Mutations in a minibinder against a bacterial TIR domain-containing protein

Target, a bacterial TIR domain-containing protein: MNSFIWMSYDLGVSGDYEGLYAWLDNYEAKECGNSVACFWFSHEGDMLTSLKDEIEGAVSLNKRARVYVIYTDNEGMRGRFIIGGRKGAPWYGFGMREADSDDQAF

Starting minibinder: SRLEKLKKLQKKLDKIEKYLEKNGPNLSPKEIYSLMKQLYNISAGGDADDDDDDDFDADDDEDEIEMLLKILKSMLAYAKRMVKEALAQQ

Backbone model:
Amino acid sequence: MNSFIWMSYDLGVSGDYEGLYAWLDNYEAKECGNSVACFWFSHEGDMLTSLKDEIEGAVSLNKRARVYVIYTDNEGMRGRFIIGGRKGAPWYGFGMREADSDDQAF
Amino acid sequence: SRLEKLKKLQKKLDKIEKYLEKNGPNLSPKEIYSLMKQLYNISAGGDADDDDDDDFDADDDEDEIEMLLKILKSMLAYAKRMVKEALAQQ
């Protein structure tokens, strides 16, 4: 099964971008700017579970990593964090989030 | 014709771009979802049928809106590139 994925990634300043870029290259992902890529993802089981497992296996992820995806299924379009997101917010430990000098917010 | 369809699509993408430049920080989540559905369909080659009743399921907190806007801008850039390349082919 193939799903068309738009992926936004932010692995932090010292994130394993080399690992993520190698994984994306294996899928012939198109670079779309702003740390966003799009590609057709091949999977056998549940799409989100398969995607998360592959990325976790190929990329060293730290506690600040965030990966968000846009995709469609038979019920419509969906957006989900597969890595990080709300659960990665700094106040889950305590205190404010550290400065995000390489965050690409618009 | 195919050429006319591509030129209309290019104009639509230019209008979306100008709208985002003017209103980007102030887009509502509903506007973001609607634009993303349009750009996603253009990029995936899908039919423009079904729409966007209540089937864009995402949270609307600040972190997610930030990611959606980032992806929206990248979808626009990619769609413009696809159309430009298609126009260059014919």

All structures and changes in binding described here were computed, and none was measured.

The predicted binding outlook for Phe56→Ile/Lys70→Thr/Tyr78→Lys was worse than for the parent sequence (the best design so far, here the starting one). Binder Tyr78 had lain against target Trp6, Lys30, Cys32 and Cys38; lysine kept only the Trp6 packing and put a like charge near Lys30. Binder Thr70 gave up hydrogen bonds to target Ser8 and Tyr9, and Ile56 lost target Met77. Any of these could have contributed.

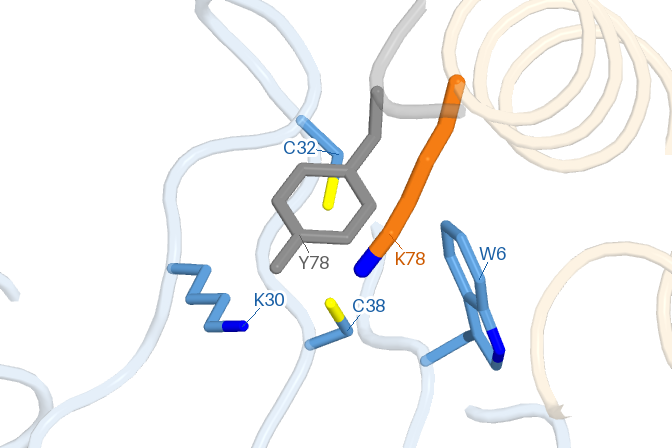
Tyr78→Lys near target Trp6, Lys30, Cys32 and Cys38, with the old side chain gray, the new one orange and target residues blue. These views use one predicted model apiece and draw its polar contacts as dashes; the description keeps to bonds found in a majority of the models.

Carrying Met36→Leu/Leu68→Gln, the binder was predicted to bind better, and this variant became the parent sequence. In binder helix 2, Leu36 retained target Ile70 and also reached Met77. In helix 3, Gln68 still rested against target Tyr68 and added a hydrogen bond that a leucine side chain cannot make. Either mutation could account for the gain.

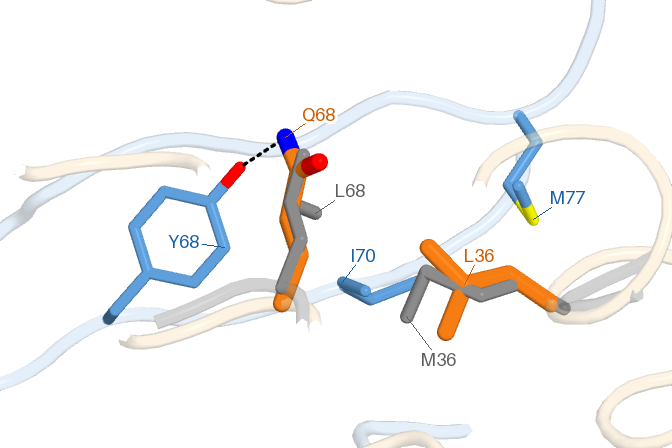
Met36→Leu/Leu68→Gln with target Tyr68, Ile70 and Met77.

Next came Tyr40→Lys/Ile71→Phe, which greatly worsened predicted binding. The binder could not be placed reliably on the target. Binder Tyr40 had covered target Phe4, Trp6, Ile70, Tyr71, Thr72 and Met77, while Ile71 sat among target residues including Trp6, Tyr68 and Ile70. A charge on this largely nonpolar surface, a ring in a tight space, or both probably disrupted the fit.

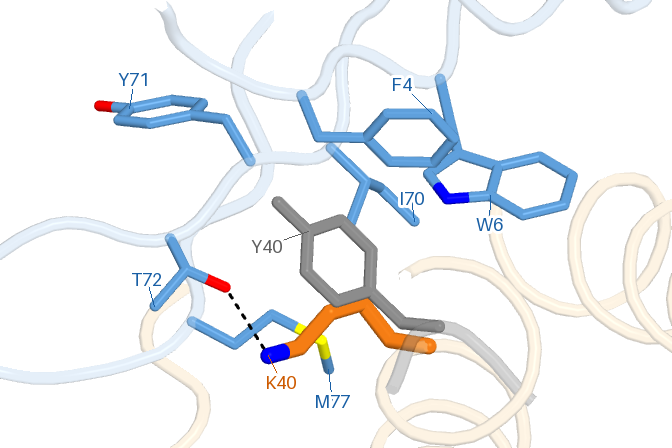
Tyr40→Lys with target Phe4, Trp6, Ile70 and Met77.

Tyr40→Phe/Asp55→Glu left the modelled stability of the complex about unchanged, and the parent sequence stayed. Binder Phe40 lost the hydrogen bonds to target Phe4 and Thr72 but kept all of the tyrosine's packing, suggesting that the ring mattered more than the hydroxyl. Binder loop residue 55 only grazed target Met77 in either form.

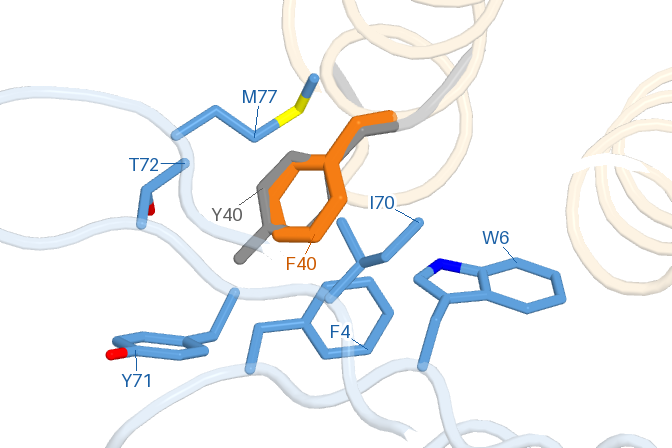
Tyr40→Phe with target Phe4, Trp6, Thr72 and Met77.

Following Leu36→Met/Tyr40→Leu/Ser43→Ala, the target was expected to be bound less well than by the parent sequence. Binder Leu40 reached only target Trp6 and Met77, and Ala43 lost the serine's hydrogen bond and packing with that tryptophan. Binder Met36 kept the same partners as leucine, so the smaller side chains at 40 and 43 were the likelier causes.

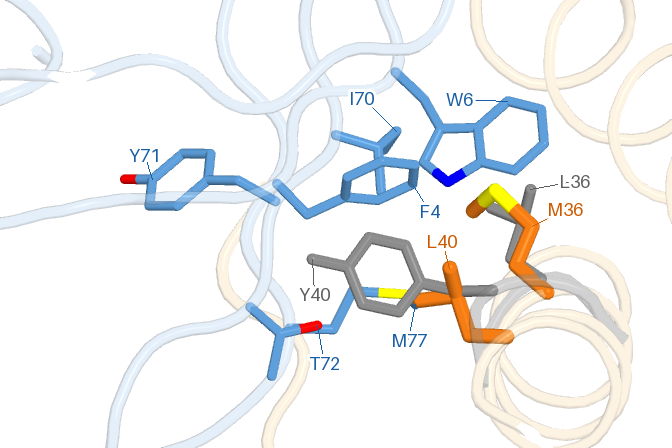
Leu36→Met/Tyr40→Leu with target Phe4, Trp6, Ile70 and Met77.

With Asp63→Thr/Lys70→Thr/Ile71→Asp, the binder was predicted to bind far less readily. No dependable model of the complex emerged. Aspartate at binder position 71 would bury a charge against target Trp6 and Ile70, a plausible cause. However, the variant also replaced the residues that had formed a salt bridge with target Arg66 and a hydrogen bond with Ser8.

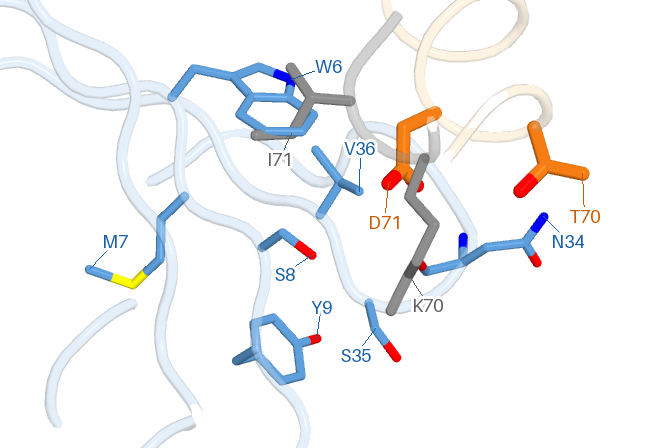
Lys70→Thr/Ile71→Asp with target Trp6, Ser8, Asn34 and Val36.

For Lys37→Phe/Glu66→Asp/Tyr78→Ala, the computed outlook was negative. Binder Ala78 scarcely reached target Trp6 and left Lys30 and Cys32 behind, while the shorter Asp66 no longer formed a salt bridge with target Arg66. Binder Phe37 met target Met77 as lysine had. The missing ring at 78 seemed a likely cost, though it was not tested alone.

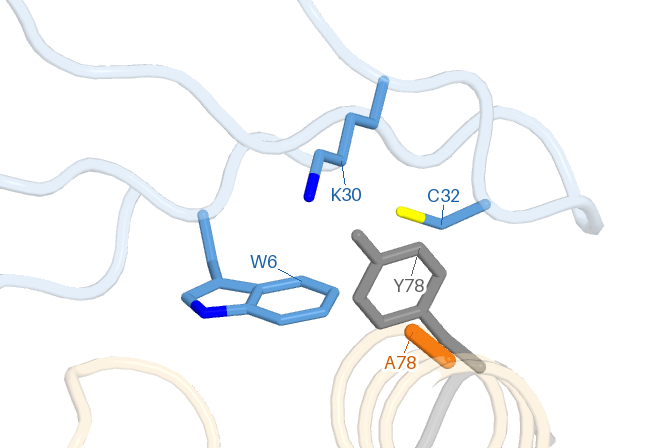
Tyr78→Ala with target Trp6, Lys30 and Cys32.

Carrying Ile71→Trp/Met75→Phe, the binder was predicted to bind far worse than the parent sequence. Both original residues had pressed against target Trp6 from successive turns of helix 3. The variant's position on the target was uncertain, so crowding by the large, rigid rings could only be inferred.

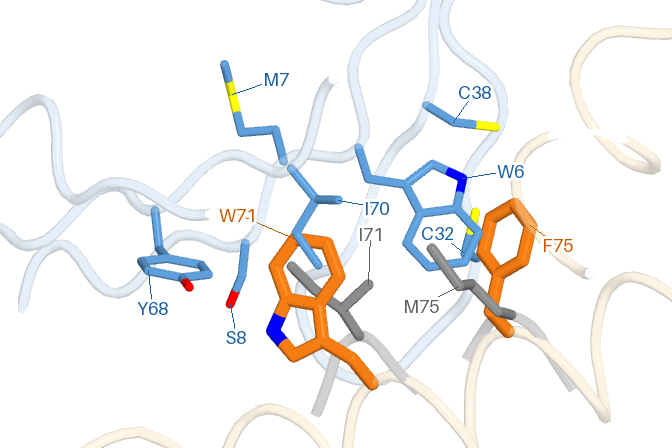
Ile71→Trp/Met75→Phe with target Trp6, Ser8, Tyr68 and Ile70.

Leu36→Ile/Tyr78→Arg tended to leave predicted binding alone and was not kept. Binder Arg78 lay along target Trp6, Lys30 and Cys38, and its flat guanidinium group may have stood in for a ring better than lysine had. Binder Ile36 held on to target Ile70 but lost Met77.

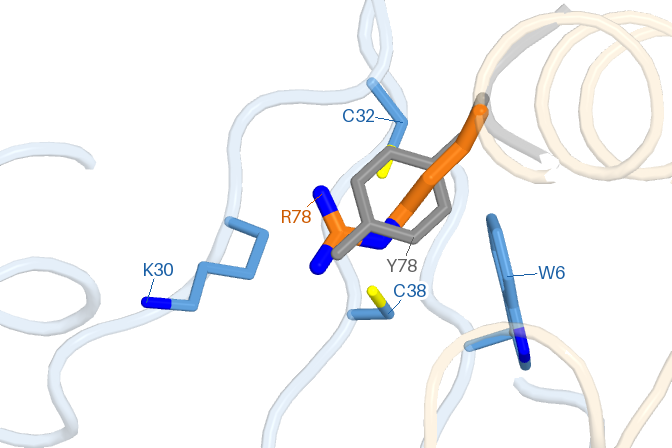
Tyr78→Arg with target Trp6, Lys30, Cys32 and Cys38.

The outcome of Leu36→Ile/Asp55→Asn/Tyr78→Trp was a complex of about the same predicted stability, so the parent sequence stood. Binder Trp78 covered target Trp6 and Cys32, though not Lys30, consistent with a site that accepts various broad, flat side chains. Binder Ile36 again lost target Met77, and Asn55 made no lasting contact.

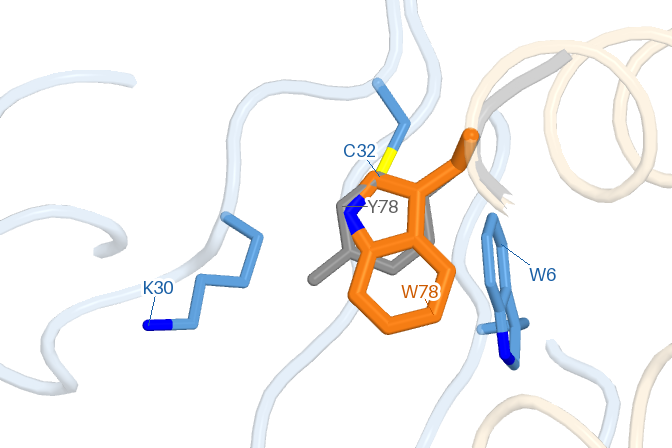
Tyr78→Trp with target Trp6, Lys30 and Cys32.

After Tyr33→Leu/Met75→Lys, the target was expected to be bound much more weakly. The variant gave no trustworthy bound structure. Binder Met75 had leaned on target Trp6, and lysine would probably carry a charge into that nonpolar patch. Replacing binder Tyr33, which had touched target Met77, may also have contributed.

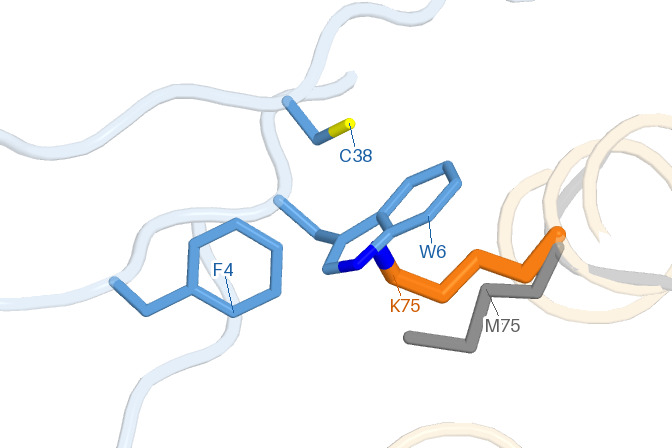
Met75→Lys laid onto the parent sequence's pose, with target Phe4, Trp6 and Cys38.

With Tyr40→Phe/Asp63→Asn/Met75→Leu, the modelled binder bound less readily. Binder Asn63 traded the salt bridge with target Arg66 for a hydrogen bond, and Leu75 stayed on target Trp6. The larger change was in helix 2, where Phe40 merely brushed target Thr72, and binder Ser43 and Ala44 lost their contacts. Phenylalanine had packed well here earlier, and the contacts did not explain the difference.

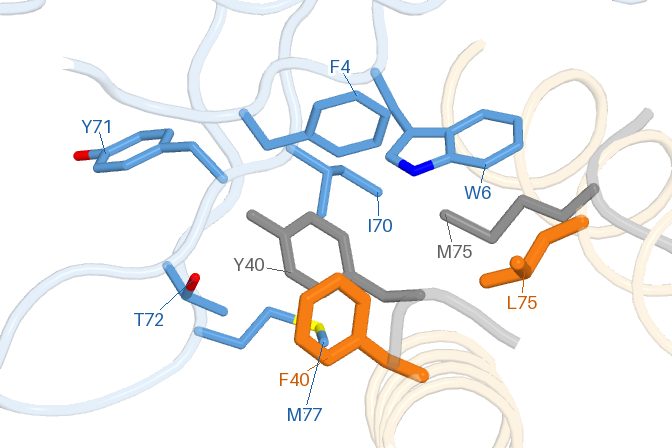
Tyr40→Phe/Met75→Leu with target Phe4, Trp6, Ile70 and Thr72.

The predicted outlook for Ala44→Arg/Ser74→Asn/Met75→Leu was neutral, and the variant was set aside. Binder Leu75 reached target Cys32 and Cys38 as well as Trp6, and Asn74 hydrogen-bonded to target Asn34 instead of the backbone of Cys32 and Gly33. Binder Arg44 lost target Phe4, and Tyr40 shed some packing, so gains and losses may have cancelled.

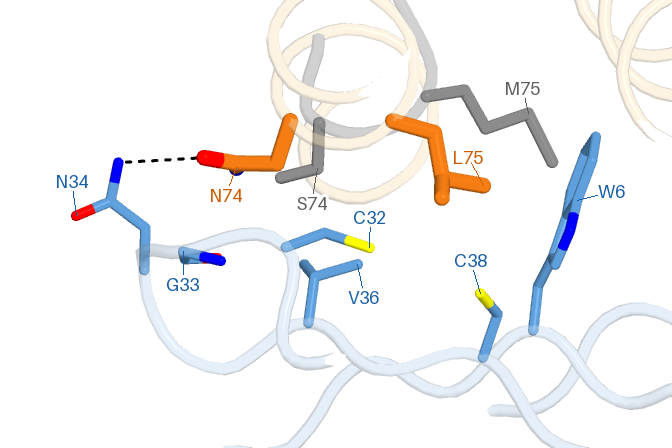
Ser74→Asn/Met75→Leu with target Trp6, Cys32, Asn34 and Cys38.

Carrying Asp57→Ile/Asp63→Phe, the binder was predicted to bind much like the parent sequence, which was retained. Salt bridges from these positions to target Arg78, Arg80 and Arg66 disappeared. Binder Ile57 kept the loop's backbone hydrogen bonds, however, and Phe63 still met target Phe81. These charge pairs therefore appeared dispensable.

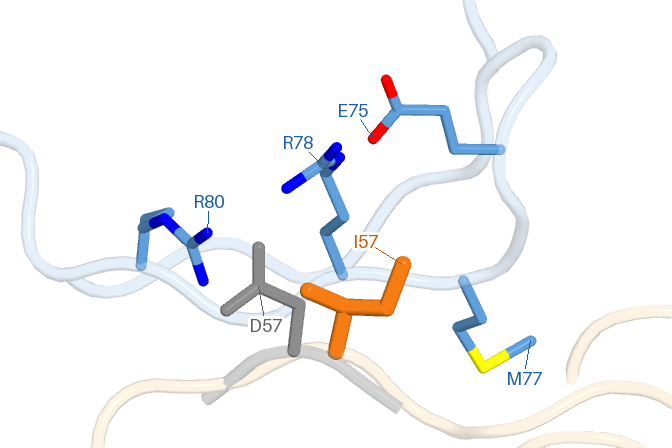
Asp57→Ile with target Glu75, Met77, Arg78 and Arg80.

Next was Ser43→Thr/Glu66→Lys, which improved predicted binding and was carried forward. Binder Thr43 preserved the hydrogen bond to target Trp6 and, with its extra methyl group, also packed against Phe4. Binder Lys66 lost the salt bridge to target Arg66, while nearby Lys70 gained contacts with target Ser8 and Asn34. Threonine offered the more direct explanation, but the mutations were not separated.

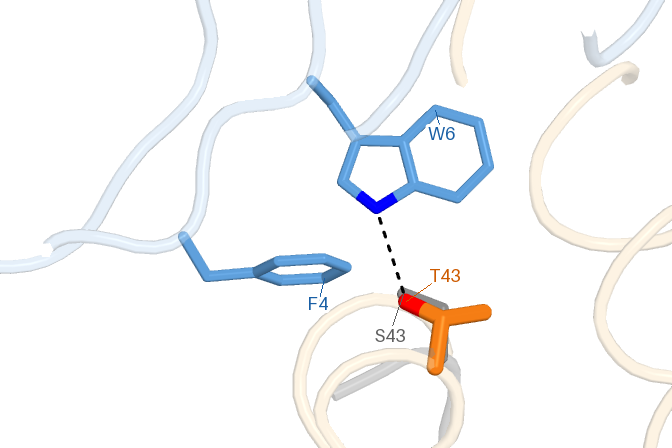
Ser43→Thr with target Phe4 and Trp6.

Tyr40→Phe/Asp59→Tyr/Ser74→Val stabilized the modelled complex and gave the new parent sequence. Binder Val74 exchanged hydrogen bonds to the target backbone for packing across Cys32, Asn34 and Val36, a partly nonpolar patch that may suit valine. Binder Phe40 kept the ring's packing, Tyr59 only skimmed target Arg78 and Gly79, and Asp57 in the binder loop lost polar contacts. No single mutation could be credited.

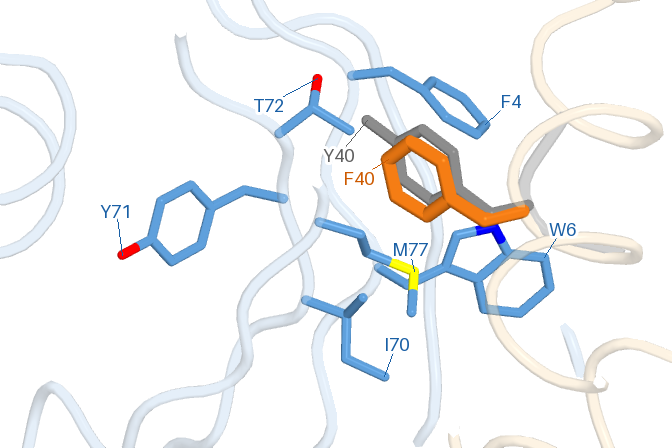
Tyr40→Phe with target Phe4, Trp6, Ile70 and Tyr71.

Following Tyr33→Val/Tyr78→Asp, the target was expected to be bound far worse. Binder Asp78 formed a salt bridge with target Lys30, but of the tyrosine's packing only Trp6 remained. Binder Val33 lost both packing and a backbone hydrogen bond with target Met77. The new charge pair apparently could not make up for the missing rings.

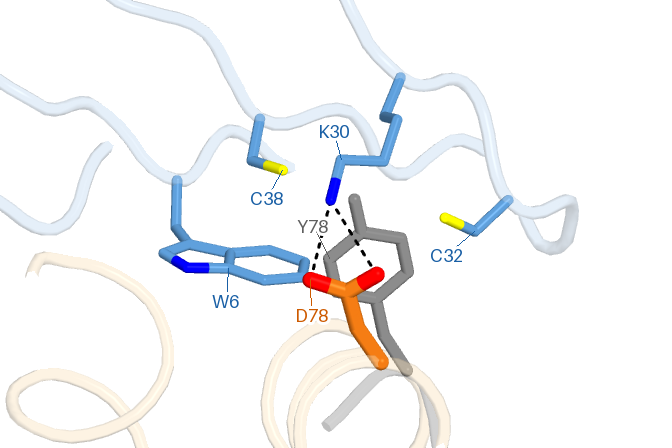
Tyr78→Asp with target Trp6, Lys30, Cys32 and Cys38.

With Lys5→Arg/Leu69→Tyr, the binder was predicted to bind about as before, and neither mutation was kept. Binder positions 5, in helix 1, and 69, in helix 3, had no persistent contact with the target before or after, which probably explained the result.

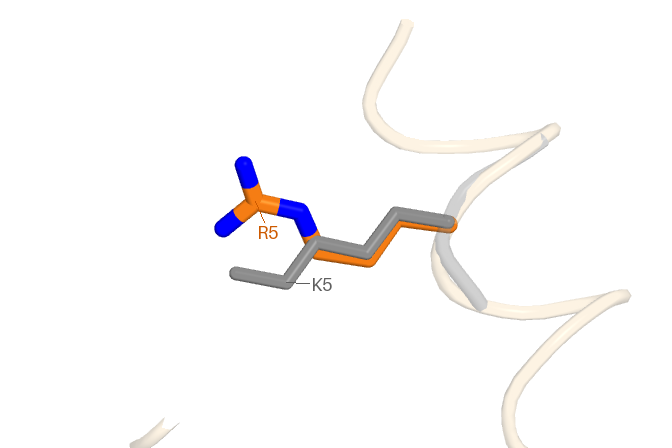
Lys5→Arg, with no target residue close enough to be drawn.

For Thr43→Ser/Val74→Ser, the computed binding outlook was negative. Binder Ser43 kept the same target partners as threonine. Binder Ser74 regained a hydrogen bond to the backbone of target Gly33 but stopped packing against Cys32 and Asn34. This pointed toward packing at 74 as the more important loss, without excluding a part for 43.

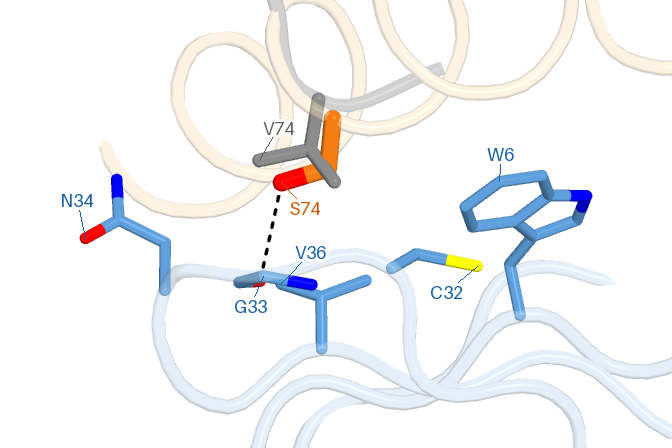
Val74→Ser with target Cys32, Gly33, Asn34 and Val36.

The best design overall carried Met36→Leu/Tyr40→Phe/Ser43→Thr/Asp59→Tyr/Glu66→Lys/Leu68→Gln/Ser74→Val. It was predicted to bind far better than the starting design, and its interface was modelled with confidence.

Final minibinder: SRLEKLKKLQKKLDKIEKYLEKNGPNLSPKEIYSLLKQLFNITAGGDADDDDDDDFDAYDDEDEIKMQLKILKVMLAYAKRMVKEALAQQ

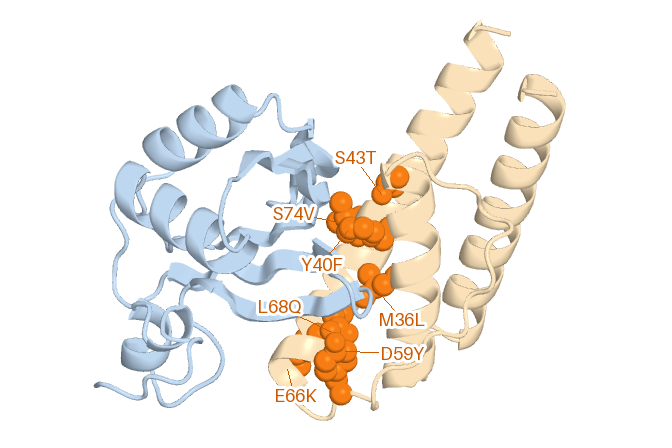
The final complex, with the target pale blue, the binder pale orange and the side chains that differ from the start as orange spheres.

The predictions favored a binder whose helices 2 and 3 covered the largely nonpolar strand surface around target Phe4, Trp6, Tyr68, Ile70 and Met77. On the binder, that meant an aromatic ring at 40, with or without a hydroxyl, isoleucine at 71, and methionine or possibly leucine at 75. Position 78 did best with a broad, flat side chain, whether tyrosine, tryptophan or arginine. Around this core, the favored designs had Tyr33 and Leu36 against target Met77, Thr43 against target Phe4 and Trp6, and Val74 against target Cys32 and Val36. Binder Gln68 and Lys70 supplied hydrogen bonds to target Tyr68 and Ser8, respectively.

The predictions disfavored variants with a charge at binder positions 40, 71 or 75, large rings at 71 and 75, leucine at 40, or alanine, lysine or aspartate at 78. Salt bridges to the target's arginines seemed to matter less than close nonpolar packing. Because every variant combined mutations, these preferences for single positions remained inferences.